# Fitting a β-sheet to the helices of a terminase small subunit

A helical surface that mixes greasy side chains with charged ones poses two problems at once: a binder has to cover the methionines and leucines without stranding the neighbouring glutamates and arginines. Our target, the terminase small subunit from Pseudomonadota (possibly just one domain of it), offers such a surface, and we start with a 94-residue minibinder that meets it with β-strands.

Target sequence: MEMDRRLPDLSDKELENLHANAVRLAQSGTPTQRQQAENLLPLIGIQIEARNKARAEKLAETRRAKVQRRAQPQADMKAESDEFD

Starting binder: PSAKELIEVLRKYLEEVKKYFDIDVSMSYEDGELSIRLVRGDNVIIFNAYVPEEEGPAIEIIVRDSEGNVDVDFAENPEEALKLLKKAVRKVRR

The two are predicted to dock like this:
């Protein structure tokens, strides 16, 4: 199937539109069109899931960086260092 | 259908639309593959056929435009493929 080789190169918008078109074809196509659309839909899903996973990983990295900056808003927390000497 | 059979069915229509599209035809007899690409600006129609007829549907038509629309269709025979190609051309020419 030629389309499966092109899935990685589609924008998010293109992938969403392709997904909608494949759903319609699976529901209302000829028997051959329905079968081919049903073969394509899992491949589209794998691509969508991979992108969602990459986004979630990127978000987690960003939140970890923010938590680290907020955990040290007192870059001059020297008030605690005086306690022993 | 063979790549030659597909070309024979499509030939007249491709001649009719070549004034609107840049058309590139690629054929591999050893692999039984026919690929036709019709380009008009940012709009692309890709017709792709694998001709081992005994393995199921061999013809795929992909339409891609500049607005993020991507569509795919499938045909089992040259006459159905011609109908889908005409549909794709009308969609792009709109």
């Amino acid at each position: 199937m030629e389309m499966d080789r092109r899935l990685p190169d589609l924008s998010d918008k293109e992938l969403e539109n392709l997904h909608a078109n494949a759903v319609r074809l699976a529901q209302s196509g000829t028997p051959t069109q329905r079968q081919q659309a049903e073969n394509l839909l899992p491949l589209i899903g794998i691509q969508i899931e991979a992108r969602n996973k990459a986004r979630a990983e990127k978000l987690a990295e960003t939140r970890r960086a923010k938590v680290q900056r907020r955990a040290q808003p007192q870059a001059d927390m020297k008030a605690e260092s005086d306690e022993f000497d | 259908p063979s790549a030659k059979e597909l070309i024979e069915v499509l030939r007249k229509y491709l001649e009719e639309v070549k004034k609107y599209f840049d058309i590139d035809v690629s054929m591999s007899y050893e692999d039984g593959e026919l690929s036709i690409r019709l380009v008009r600006g940012d709009n692309v129609i890709i017709f792709n056929a694998y001709v081992p007829e005994e393995e199921g549907p061999a013809i795929e038509i992909i339409v891609r435009d500049s607005e993020g629309n991507v569509d795919v269709d499938f045909a089992e025979n040259p006459e159905e493929a011609l109908k889908l190609l005409k549909k794709a051309v009308r969609k792009v020419r709109r």

All structures and outcomes here are computer predictions, with nothing measured at the bench. Every mutation is in the binder, and each mutant is built on and compared with the reference, the best design so far.

## The sheet and the target's N-terminus

Changing asparagine 48 to serine and glutamate 60 to glutamine gives a mutant that ranks better and becomes the reference. Both original side chains rest against the target's Glu2. Ser48 lets go, while Gln60 packs on the target's Met3 and keeps a hydrogen bond to its backbone. The binder's Glu33 also trades an unfavourable neighbour, the target's Glu2, for a salt bridge with Arg6. Less crowding of negative charge may help, though the mutations are not tested separately.

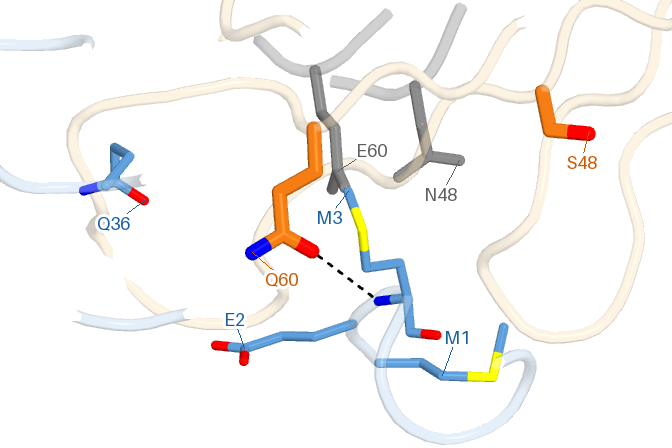
Glutamate 60 to glutamine and asparagine 48 to serine near target Met1, Glu2 and Met3, with old side chains gray, new ones orange and target residues blue. Each close-up shows one of several predicted models, with close polar atoms joined by dashes; the discussion ignores those that don't recur across predictions.

## Strand 5 and the loops

Valine 70 to alanine, paired with glutamate 76 to aspartate, ranks far worse. In strand 5, Val70 packs against the target's Glu14 and Leu18 and hydrogen-bonds through its backbone to Asn21; Ala70 only grazes them. In the following loop, Asp76 gives up glutamate's hydrogen bond and packing with the target's Thr32. Either loss could matter.

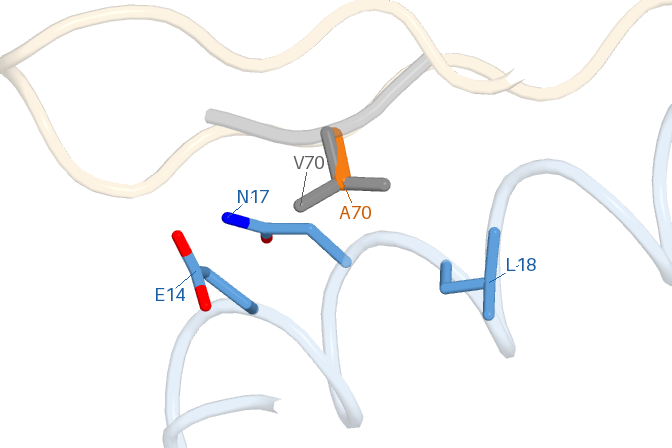
Valine 70 to alanine beside target Glu14, Asn17 and Leu18.

Valine 70 to alanine, now with glutamate 53 to lysine, ranks better, and both mutations are carried forward. This time Ala70 keeps valine's contacts, and the binder's Ile62 and Val72 gain packing on the target's Leu18 and Ala22, respectively. Lys53, in a loop, just brushes the target's Glu2, where positive charge may be welcome. Since alanine can work here, suspicion for the previous result shifts to Asp76.

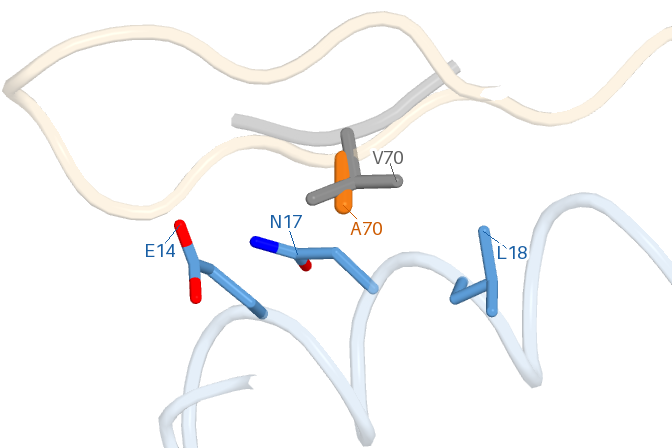
Valine 70 to alanine, shown with target Glu14, Asn17 and Leu18.

With isoleucine 23 to valine and glutamate 76 to aspartate, the design ranks far worse. Loop position 23 has no lasting target contact either way. Asp76 again loses its hold on the target's Thr32, plausibly because it is one methylene too short, and the binder's Asp31 loses a backbone hydrogen bond to the target's Arg5.

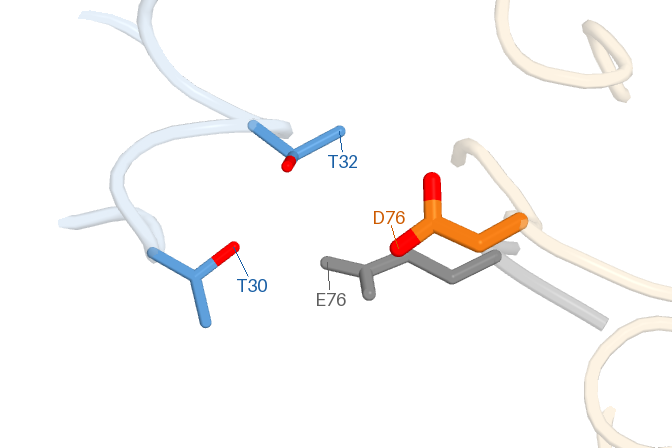
Glutamate 76 to aspartate near target Thr30 and Thr32.

Aspartate 65 to tyrosine plus alanine 70 to threonine ranks far worse. Asp65, in strand 4, skims the target's Glu14, which Ala70 packs against. Extra bulk at both positions might crowd that spot, but the mutant has no reliable predicted pose to inspect.

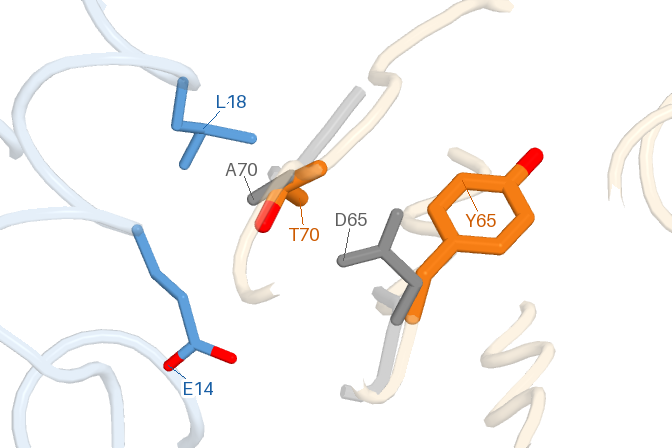
Alanine 70 to threonine and aspartate 65 to tyrosine, overlaid on the earlier pose by target Glu14 and Leu18.

The mutant carrying isoleucine 61 to asparagine and glycine 68 to asparagine ranks far worse, and its placement is uncertain. Ile61 only lightly touches the target's Met3, as Gly68 does Lys13, Glu14 and Asn17. The cause might lie in the binder's fold, since asparagine suits a strand less well than isoleucine and is less flexible than glycine.

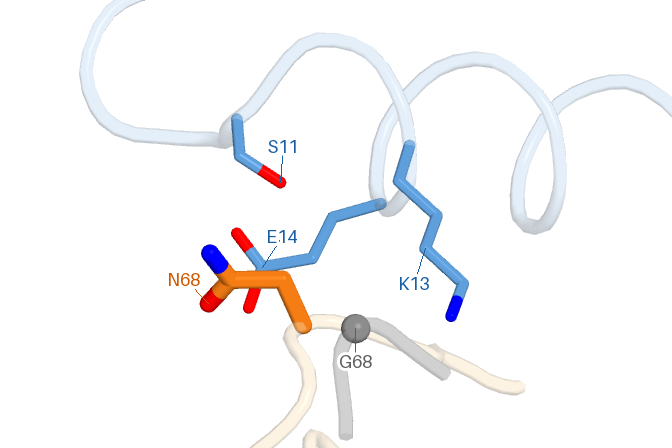
Glycine 68 to asparagine, overlaid on the earlier pose near target Ser11, Lys13 and Glu14.

Lysine 53 to valine with aspartate 65 to serine ranks far worse. Their faint contacts with the target's Glu2 and Glu14, respectively, disappear. Elsewhere, the binder's Asp31, Gln60 and Ile62 lose contacts with the target's Arg5, Met1 and Leu18, in that order. The small local changes do not readily explain so large a drop.

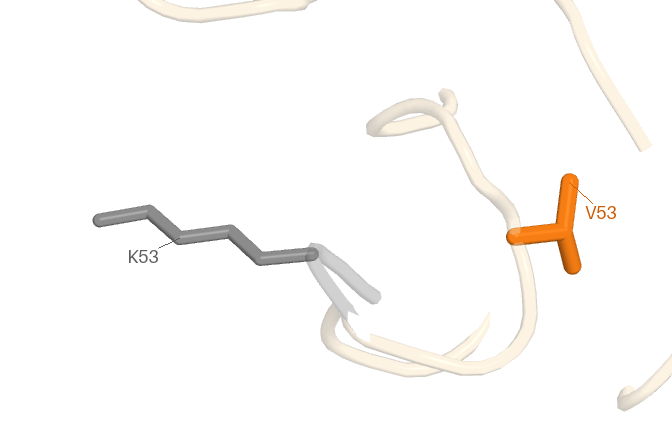
Lysine 53 to valine, with the old binder overlaid on the new pose and no target residue close enough to draw.

## Around the target's Met3 and Leu18

Isoleucine 62 to leucine, together with valine 92 to isoleucine, ranks better, making this the new reference. In strand 4, Ile62 packs on the target's Met3 and Leu18, whereas Leu62 keeps only Met3. Position 92, in the binder's second helix, makes no steady target contact before or after. The contacts leave the gain unexplained, though leucine does preserve a hydrophobic partner for methionine.

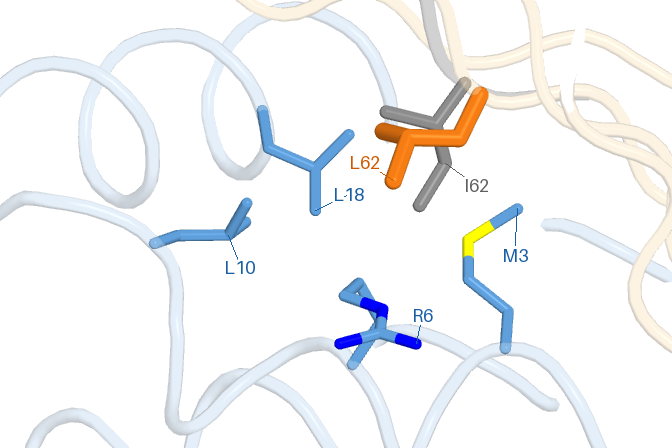
Isoleucine 62 to leucine among target Met3, Arg6, Leu10 and Leu18.

Combining proline 52 to isoleucine with alanine 70 to valine ranks far worse. Ile52 packs on the target's Glu2, which the loop proline hardly reaches. Val70 still packs on the target's Glu14 and Leu18 but loses the backbone hydrogen bond to Asn21, and the binder's Leu62 leaves the target's Met3. Valine makes that bond in the starting design, so its size alone is an incomplete explanation.

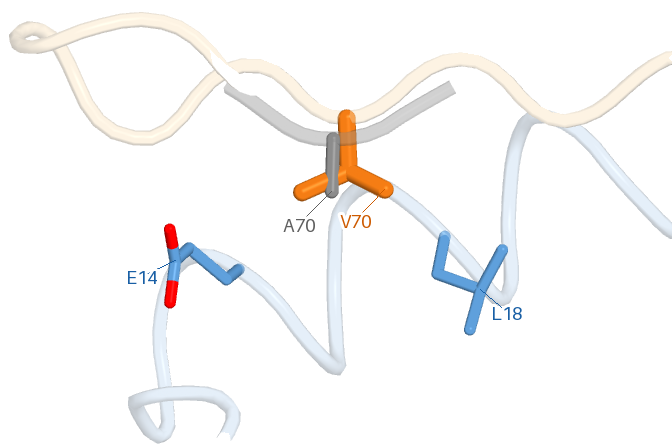
Alanine 70 to valine against target Glu14 and Leu18.

Next, glutamate 33 to asparagine and isoleucine 61 to methionine rank far worse as a pair. In strand 2, the salt bridge to the target's Arg6 becomes a hydrogen bond from a neutral amide, probably a poorer match for arginine. Met61, like isoleucine, scarcely meets the target's Met3, and the binder's Tyr50 and Gln60 stop packing on it.

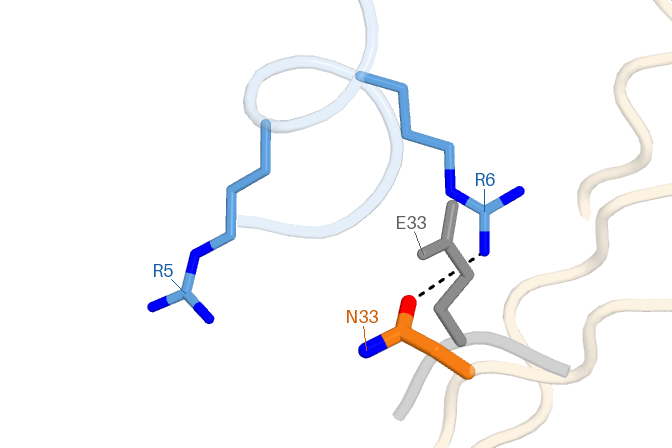
Glutamate 33 to asparagine beside target Arg5 and Arg6.

Alanine 70 to isoleucine with aspartate 73 to glutamine ranks far worse. The reference uses Ala70 against the target's Glu14 and Leu18, and Asp73 for a hydrogen bond to the target's Gln33. Larger side chains could disturb both parts of strand 5, but no dependable pose emerges to confirm it.

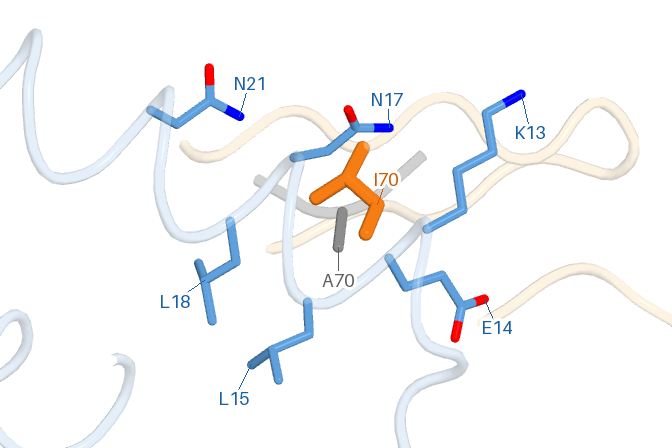
Alanine 70 to isoleucine near target Glu14, Asn17, Leu18 and Asn21.

When glutamine 60 to leucine accompanies alanine 70 to valine, the mutant ranks far worse and cannot be placed with confidence. Leucine has no polar group to replace Gln60's hydrogen bond to the backbone of the target's Met3. That is a plausible cost, though the added bulk near the target's Leu18 may contribute.

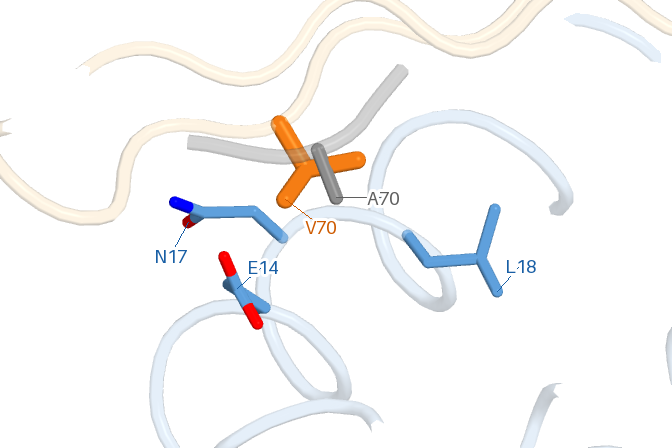
Alanine 70 to valine next to target Glu14, Asn17 and Leu18.

## The polar contacts and the patch at the target's Leu25

Aspartate 71 to glutamate and glutamate 76 to aspartate together rank far worse. Asp71 hydrogen-bonds to and packs on the target's Asn21, which the longer Glu71 only brushes. The binder's Ala70 loses its backbone bond to that residue, although Val72 gains one. Asp76 once more falls short of the target's Thr32. The charges are unchanged, so reach probably matters.

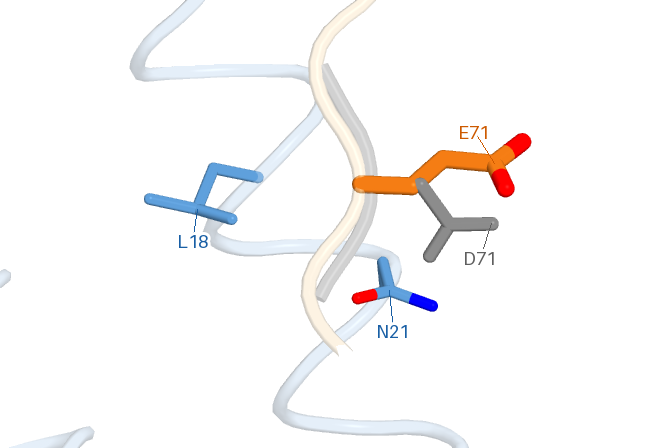
Aspartate 71 to glutamate by target Leu18 and Asn21.

A mutant with alanine 70 to glutamate and phenylalanine 74 to tyrosine ranks far worse, with no trustworthy pose. In the reference, Phe74 lies on the target's Leu25, Gln36 and Ala37, a largely nonpolar patch where a hydroxyl might lack a partner. Glu70 would also bring a negative charge up to the target's Glu14.

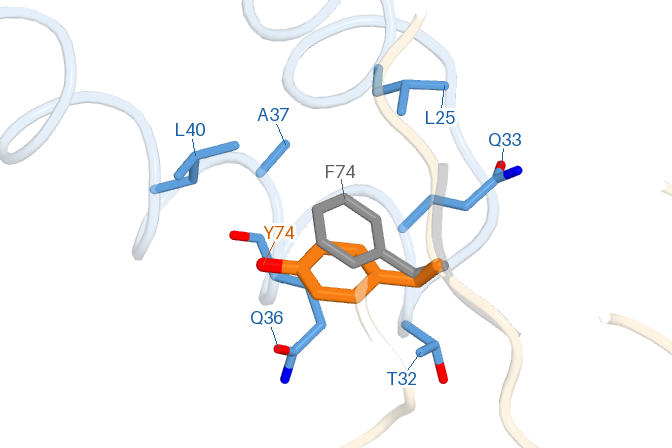
Phenylalanine 74 to tyrosine, overlaid on the earlier pose among target Leu25, Gln36, Ala37 and Leu40.

Glutamate 33 to glutamine plus proline 52 to alanine ranks far worse. The new glutamine has glutamate's length without its charge, and the salt bridge to the target's Arg6 fades to a glancing contact. Ala52 loses proline's light touch on the target's Glu2, and the binder's Tyr50 again stops packing on Met3. Both amides tried at position 33 suggest that charge matters, though each comes with another mutation.

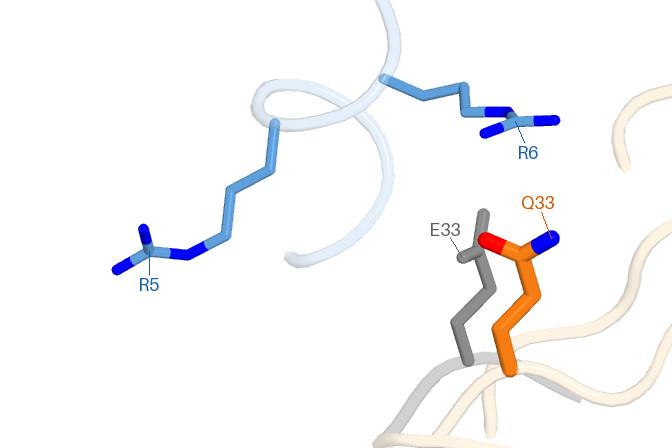
Glutamate 33 to glutamine near target Arg5 and Arg6.

Leucine 62 to glutamine with arginine 64 to lysine ranks far worse. Gln62 still packs on the target's Met3, but offers it a polar amide. Lys64 keeps arginine's packing on the target's Leu10 yet loses the salt bridge to Glu14, perhaps for want of the longer, forked guanidinium side chain. The binder's Val72 also comes away from the target's Leu40.

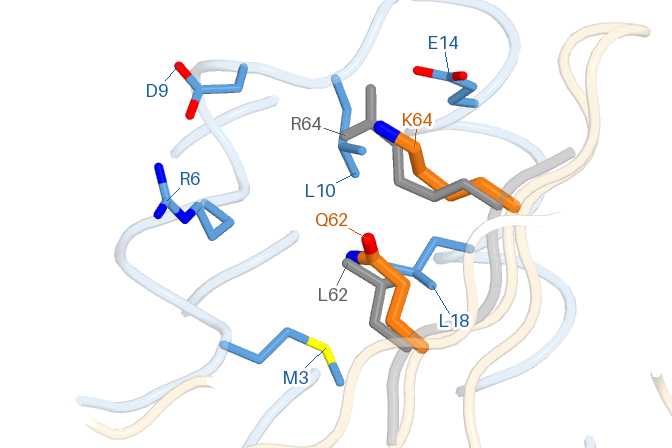
Arginine 64 to lysine and leucine 62 to glutamine among target Met3, Leu10, Glu14 and Leu18.

## What this surface asks of a binder

The best design is the reference that introduces Leu62 and Ile92, and it also carries Ser48, Lys53, Gln60 and Ala70. It ranks far better than the start, with a confidently predicted interface.

Final binder: PSAKELIEVLRKYLEEVKKYFDIDVSMSYEDGELSIRLVRGDNVIIFSAYVPKEEGPAIQILVRDSEGNADVDFAENPEEALKLLKKAVRKIRR

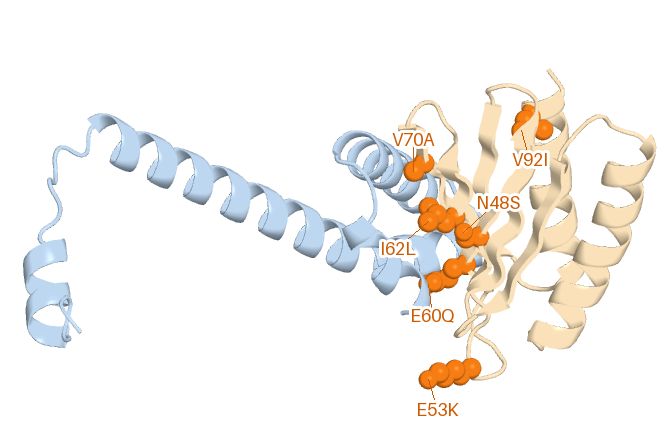
The final complex, with the target pale blue, the binder pale orange and side chains that differ from the start as orange spheres.

The predictions favor a hydrophobic centre: binder Tyr50 and Leu62 on the target's Met3, Val72 among Met3, Leu18, Ala22 and Leu40, and Phe74 on Leu25 and Ala37. At binder position 70 they favor a small side chain against the target's Glu14 and Leu18, with the backbone bonded to Asn21.

Around that centre, they favor polar groups of the right charge and length. Binder Glu33 and Arg64 form salt bridges with the target's Arg6 and Glu14, respectively. Binder Gln60 hydrogen-bonds to the target's Met3 backbone, Asp71 to Asn21, Asp73 to the target's Gln33, and Glu76 to Thr32.

Because mutations come in pairs, the warnings are inferences. The predictions argue against crowding acids near the target's Glu2, enlarging binder position 70, adding polarity at 62 or 74, neutralising 33 or shortening 76. Even a conservative swap deserves caution when it alters the reach of a polar contact.